# Mutating a minibinder against a Mameliella acetyltransferase and methyltransferase-like protein

A tyrosine stands on a strand of the target, an acetyltransferase and methyltransferase-like protein from Mameliella, in a site that mixes aromatic rings with charged side chains. A helical binder of 79 residues was mutated against this site, with each round starting from the best design so far, the current lead. All structures and binding outcomes were computed rather than measured.

Target sequence: MTGFATERLRVTPWEAALNDPASRPALEKRLAQILTPPVLQPLPPSVQLDETEKRIANWIAARRAVSDVWLVETDGILIGLLMLFSYPEGDENCAHLGYLFAEEAWGKGYATELVQGLVAHLDGTARITLLAGVDRSNPASARVLEKSGFRPDPETTSADTLRFRRSPP

Starting binder: SVDYKEILKQVNFKPMKEVVKQMPPNMTFDEAYEEFLKSPEYKRLKKEIKKKTKKYNLTEEEKEKVMFLKFQVMFDFYN

Predicted complex (target, then binder):
């Protein structure tokens, strides 16, 4: 996957920064600042930090092993991550969409802007079915997904989580 | 080293998704994975992984890690 931009966001694959010894320590330090308990708490068990000295490096390695990851920046400042967990299912190419933002970036419409930008980018580059989950207590996020072409996915919806699916055009 | 991300993009895990969706909601990951390992779907997926990953010359441990990583992701998304 390539990078893309929105009105306020620069969204770039993290691999170049991870592979650059000059950039890697600063990226790890910034990720340690972003991955706070409030940011991590709603994320799946597989996305949590461990308690070791190398927890940030371990976290990076775990994400890198199963997903494509992008840095989400505004004005040159890293404020979040975008993750796609891609796989084939039948004749479709599917990806589960995940993202997180630093606490100071919450409530500014960045998640909406990111999702809409991703959808526009994918429609020009690949045929991927997107899947996403939204906490039932967050109807604003559900509305954003629906406006971006996602539809409810009742087969995967649970008591605590609404699940959505978007087919490529 | 092994590029698990790219391998996961090439194997069709639909049978695993169906197994995970049918599991009771209160299962721990370890309980669910143990039940999956007993299933016909595990045996089918083991053959599929062997077929699709032949070009990577994976060890048996690496092939099992492919299975484990995908199950972990599926369990997180559907259970």

## Round 1: lysine 9 to threonine, valine 73 to leucine, tyrosine 78 to threonine

Binding was modelled for these mutations, which hurt it badly. Originally, binder Lys9 formed a salt bridge with target Asp68, Val73 rested on target Val66, and Tyr78 lay against target His96 and Thr156. Threonine could not supply lysine's charge, but the variant was not placed reliably, leaving the cause uncertain. The starting design remained the current lead.

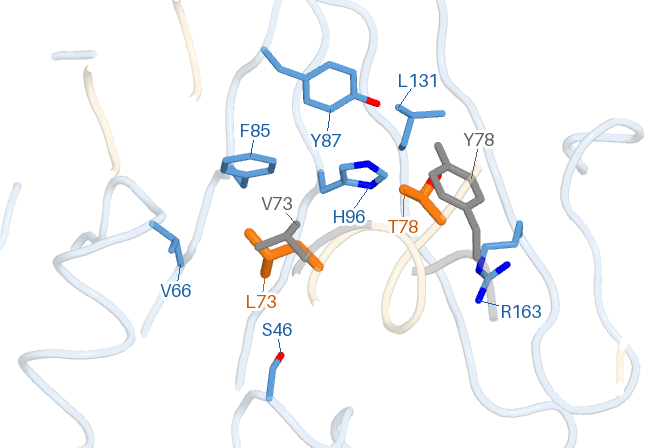
Tyrosine 78 to threonine and valine 73 to leucine near target Val66 and His96, with old side chains gray, new ones orange and target residues blue. Only one of the repeated predictions is pictured each time, with dashes for its possible hydrogen bonds; the text counts only contacts that most of the models share.

## Round 2: phenylalanine 13 to glycine

Through this mutation, predicted affinity rose sharply, and the variant became the current lead. Binder Phe13, in helix 2, had only grazed target Pro88, whereas Gly13 made a backbone-to-backbone hydrogen bond with it. Removing the ring probably let the main chains approach. Binder Leu8 also gained contact with target Phe85, while target Tyr87 exchanged binder Lys70 for Met74 and Tyr78 as partners.

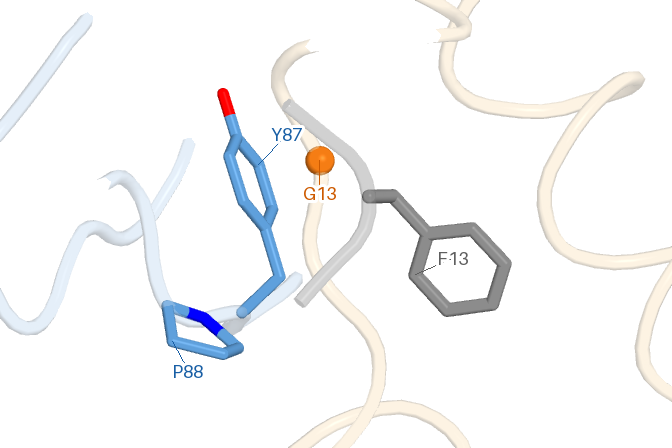
Phenylalanine 13 to glycine beside target Tyr87 and Pro88.

## Round 3: leucine 8 to glutamate, lysine 70 to glycine, tyrosine 78 to methionine

Carrying these mutations, the binder was severely impaired in predicted binding, and they were dropped. Binder Leu8 had covered target Val66 and Phe85, and Tyr78 had hydrogen-bonded to target Tyr87. No dependable complex emerged, though a charge facing nonpolar groups and a helix-loosening glycine were plausible liabilities.

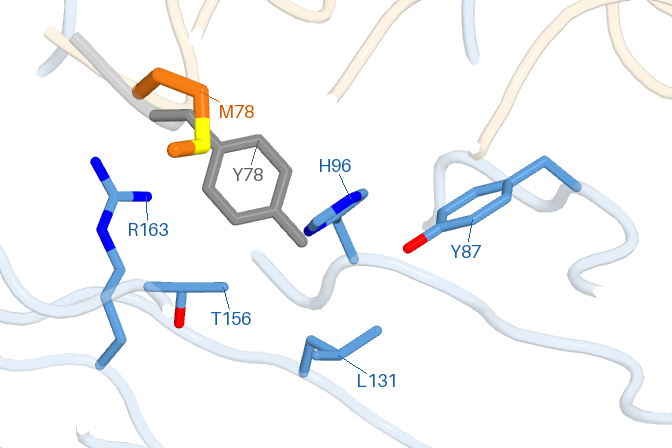
Tyrosine 78 to methionine near target Tyr87, His96 and Arg163.

## Round 4: glutamine 10 to tryptophan, leucine 69 to valine, aspartate 76 to glutamine

Once these mutations were in the sequence, expected affinity was far lower, so the current lead stood. Binder Leu69 had touched target Val66, and Asp76 had met target Pro44 while hydrogen-bonding to target Ser46. Disturbing these helix 5 contacts may have mattered, but the variant's position was too uncertain to tell.

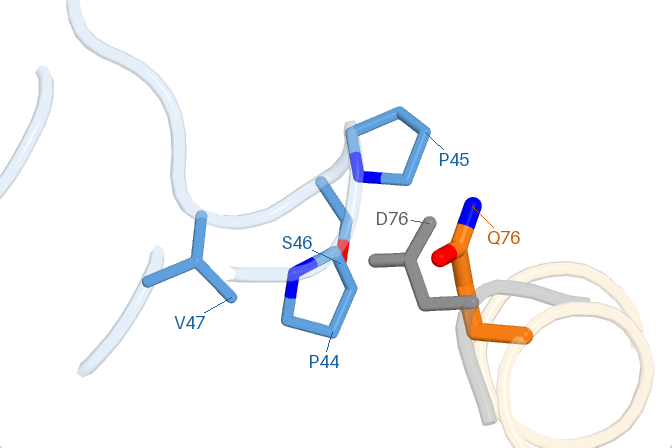
Aspartate 76 to glutamine beside target Pro44 and Ser46.

## Round 5: lysine 5 to arginine, asparagine 12 to aspartate, proline 25 to lysine, methionine 74 to phenylalanine

Relative to the current lead, predicted binding improved, and all four mutations were carried forward. In binder helix 1, Arg5 kept lysine's salt bridge to target Asp68 and added one to target Glu15, plus a hydrogen bond to the backbone of target Ser67. Arginine's broad charged tip can serve several partners at once.

Binder Phe74 reached target Phe85, Tyr87 and His96, where methionine had engaged only the tyrosine. Either gain could have outweighed the lost hydrogen bond from binder Tyr78 to target Tyr87. The two loop mutations, at 12 and 25, made only glancing contact.

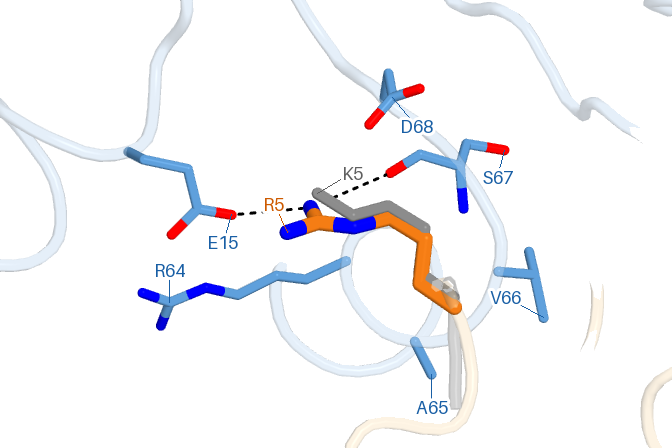
Lysine 5 to arginine near target Glu15, Ser67 and Asp68.

## Round 6: methionine 16 to phenylalanine, glutamate 34 to aspartate, glutamate 41 to aspartate, valine 66 to alanine

This variant was predicted to bind about as well as the current lead and was not kept. None of these binder positions steadily touched the target, before or after. The packing of binder Phe74 and Phe77 shifted, with little apparent net effect.

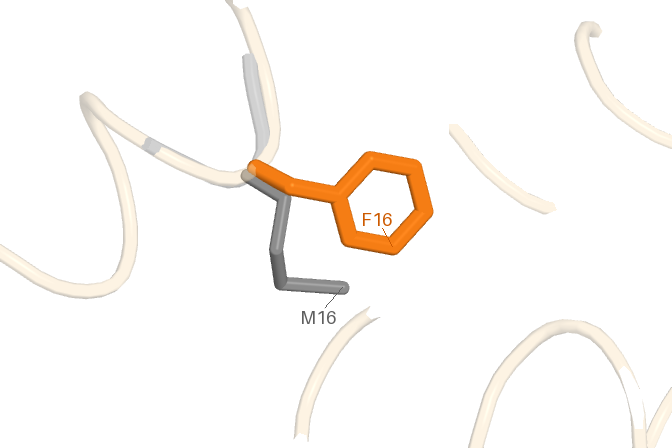
Methionine 16 to phenylalanine, with no target residue near enough to draw.

## Round 7: lysine 51 to glutamate, phenylalanine 68 to glutamate, lysine 70 to methionine

Binding was computed for this trio, which helped it and joined the current lead. Neither the old nor the new residues, in binder helices 4 and 5, had lasting contact with the target, so the contacts did not explain the gain.

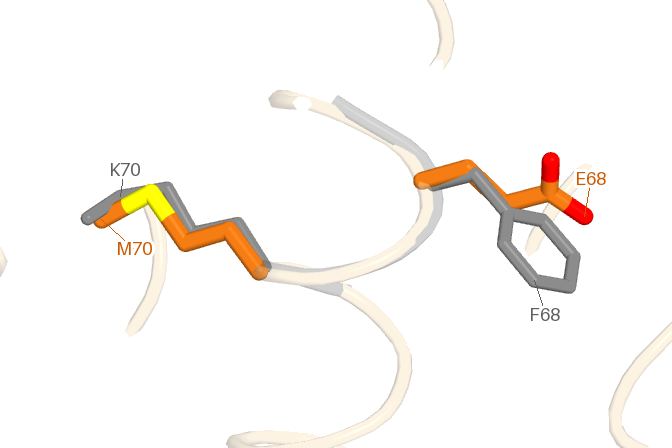
Lysine 70 to methionine and phenylalanine 68 to glutamate, with no target residue within drawing range.

## Round 8: arginine 5 to leucine, lysine 21 to leucine, methionine 70 to glutamine

With these mutations, predicted affinity fell steeply, and they were discarded. Binder Leu5 retained the backbone hydrogen bond to target Ala65 but lost the salt bridges to target Glu15 and Asp68, a likely cost. However, binder position 21 also loosened from target Thr156, and Phe74 left target His96.

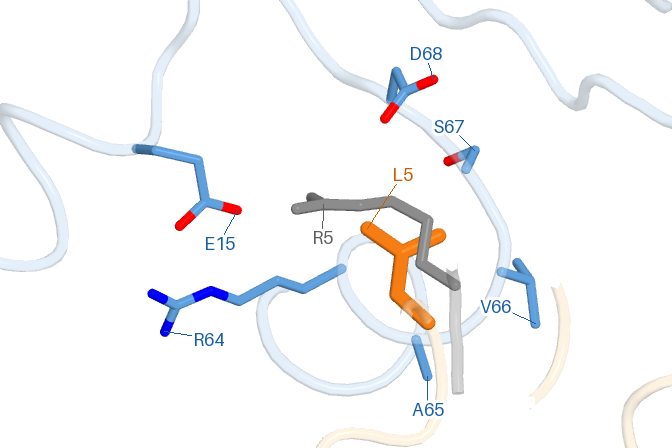
Arginine 5 to leucine near target Glu15, Ala65 and Asp68.

## Round 9: aspartate 12 to serine, glycine 13 to glutamate, phenylalanine 74 to leucine, phenylalanine 77 to isoleucine

Bearing this set, the binder was greatly weakened in modelled binding, and the current lead stayed. Binder Glu13 hydrogen-bonded to target Tyr87 and His96, but gave up the backbone bond to target Pro88 and brought negative charge near target Glu89. Binder Leu74 merely brushed target His96, and Ile77 lost phenylalanine's reach to target Leu131 and Ala132. The new polar contacts apparently could not compensate.

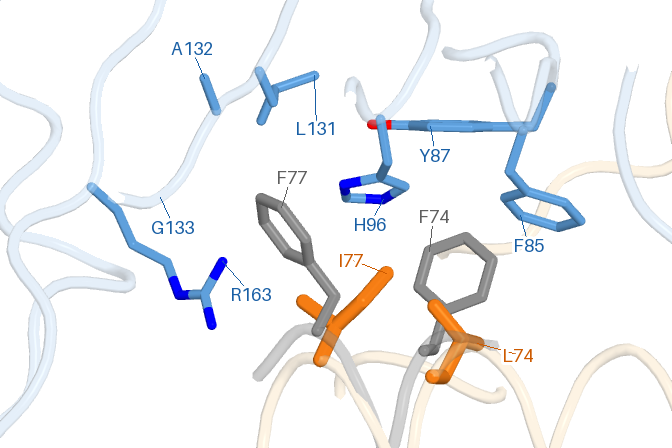
Phenylalanine 77 to isoleucine and phenylalanine 74 to leucine among target Phe85, Tyr87, His96 and Leu131.

## Round 10: phenylalanine 74 to serine

Once serine was in place, computed affinity was much lower, so phenylalanine was retained. The binder's ring had nestled against target Phe85, Tyr87 and His96, while the small, polar serine held no stable contact. This lone mutation isolated position 74, suggesting that these target rings favored a large nonpolar partner.

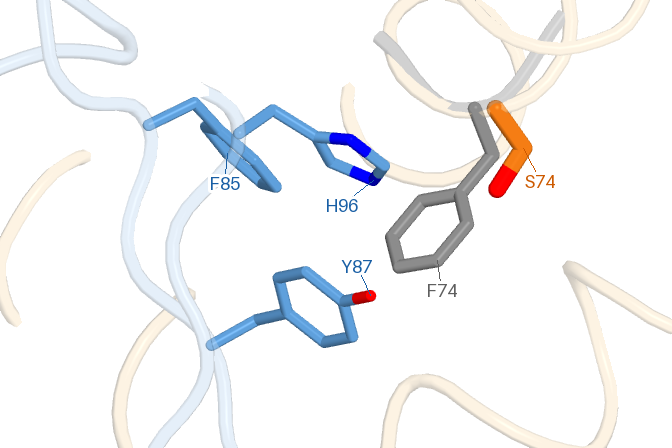
Phenylalanine 74 to serine facing target Phe85, Tyr87 and His96.

## Round 11: arginine 5 to valine, lysine 9 to isoleucine, aspartate 12 to leucine, tyrosine 78 to lysine

Against the current lead, predicted binding deteriorated drastically, and the set was rejected. It removed the binder charges paired with target Glu15 and Asp68, and put a positive residue where Tyr78 had leaned on target Arg163. Poorer charge matching was plausible, but there was no trustworthy bound arrangement to inspect.

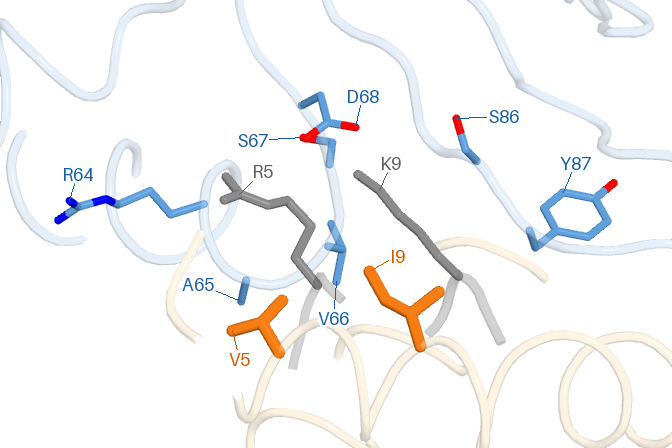
Arginine 5 to valine and lysine 9 to isoleucine near target Val66, Asp68 and Ser86.

## Round 12: aspartate 12 to tyrosine, glycine 13 to tyrosine, lysine 17 to arginine

This variant's interface was predicted to bind far worse, and it was set aside. Binder Arg17 preserved the salt bridge to target Glu89, against which binder Tyr12 now also rested. Binder Tyr13 met target Tyr87 but lacked the backbone bond to target Pro88, again suggesting that a side chain here obstructed close approach.

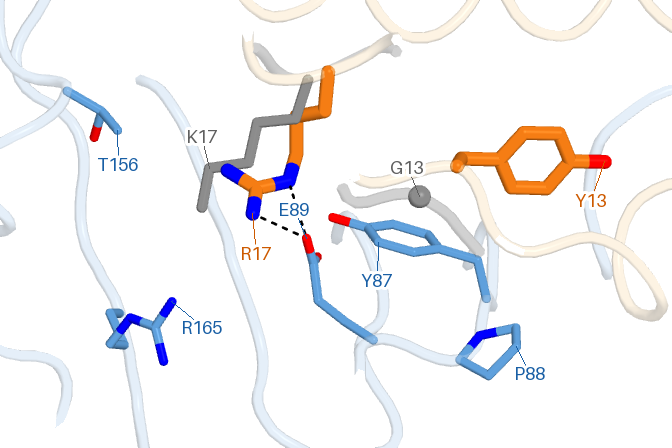
Lysine 17 to arginine and glycine 13 to tyrosine beside target Tyr87, Pro88 and Glu89.

## Round 13: glutamate 6 to histidine, leucine 8 to histidine, lysine 17 to arginine

When evaluated, these mutations hurt predicted binding and were not adopted. Replacing binder Glu6 removed a like charge near target Asp68, and Arg17 added a hydrogen bond to target Tyr87. Binder His8 bonded to the backbone of target Ser86 but lost target Val66, while Arg5 lost its backbone bond to target Ala65. Helix 1 may have sat less snugly.

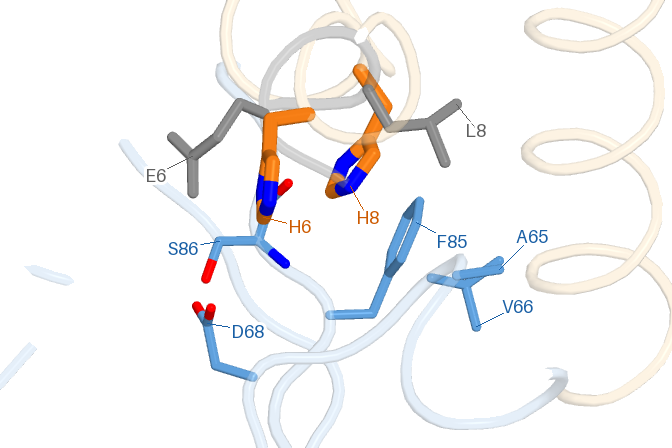
Leucine 8 to histidine and glutamate 6 to histidine near target Val66, Asp68 and Phe85.

## Round 14: lysine 21 to serine, lysine 25 to leucine, leucine 69 to phenylalanine, phenylalanine 77 to glutamate

Through these mutations, expected affinity fell, leaving the current lead in place. Binder Glu77 kept the backbone hydrogen bond to target Arg163 but lost target Leu131 and Ala132, nonpolar residues probably ill suited to a carboxylate. Binder Ser21 no longer reached target Thr156. Gains such as binder Phe69 touching target Ala65 seemed insufficient.

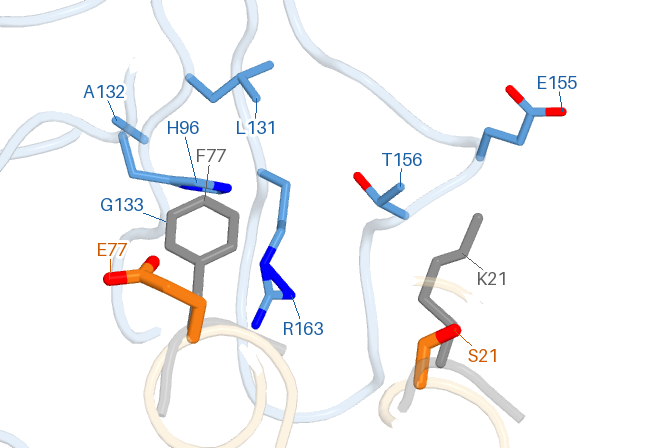
Phenylalanine 77 to glutamate and lysine 21 to serine near target Leu131, Ala132, Thr156 and Arg163.

## Round 15: lysine 9 to phenylalanine, aspartate 12 to methionine, valine 73 to lysine, phenylalanine 74 to methionine

Compared with the current lead, modelled binding deteriorated greatly, and none was kept. Binder Phe9 and Met12 gained packing around target Tyr87, but position 9 lost its salt bridge and Gly13 its backbone bond. Binder Lys73 hydrogen-bonded to target Ser67 yet placed a charged residue beside nonpolar target Val66 and Phe85, and Met74 held only target Tyr87. Any of these drawbacks could have contributed.

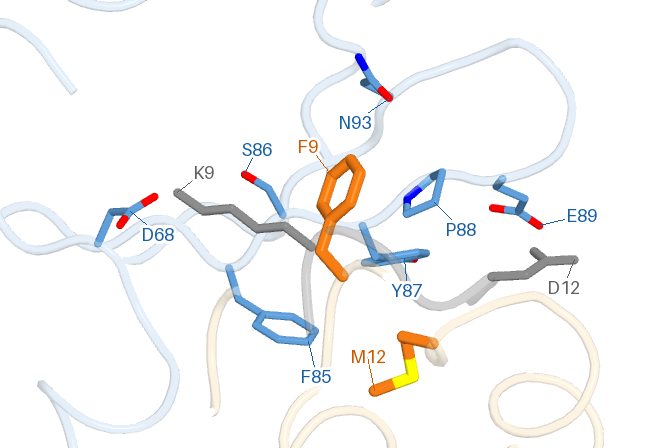
Lysine 9 to phenylalanine and aspartate 12 to methionine near target Asp68, Phe85 and Tyr87.

## The resulting design

The best design came from round 7 and included the mutations of rounds 2 and 5. It was predicted to bind far better than the start, with a confidently modelled interface.

Final binder: SVDYREILKQVDGKPMKEVVKQMPKNMTFDEAYEEFLKSPEYKRLKKEIKEKTKKYNLTEEEKEKVMELMFQVFFDFYN

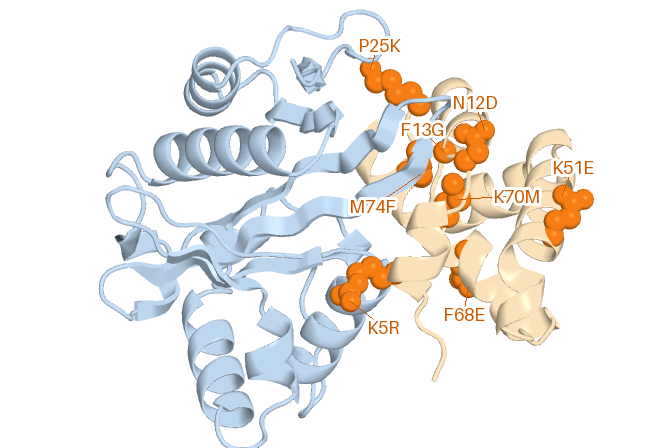
The final complex, with the target pale blue, the binder pale orange and side chains differing from the start as orange spheres.

## What the target wanted from a binder

The predictions most clearly favored glycine at binder position 13, for backbone pairing with target Pro88, and phenylalanine at 74, against target Phe85, Tyr87 and His96. Each was tested by a single mutation.

Grouped mutations more tentatively favored arginine at binder position 5 and lysine at 9 facing the target's acidic residues, nonpolar side chains at 8, 69 and 73 around target Val66, and phenylalanine at 77 against target Leu131 and Ala132. Binder Lys17, Asp76 and Tyr78 supplied further contacts whose individual worth was not isolated. The predictions disfavored designs that crowded position 13, shrank the rings at 74 and 77, stripped the positive charges at 5 and 9, or set charges against nonpolar patches.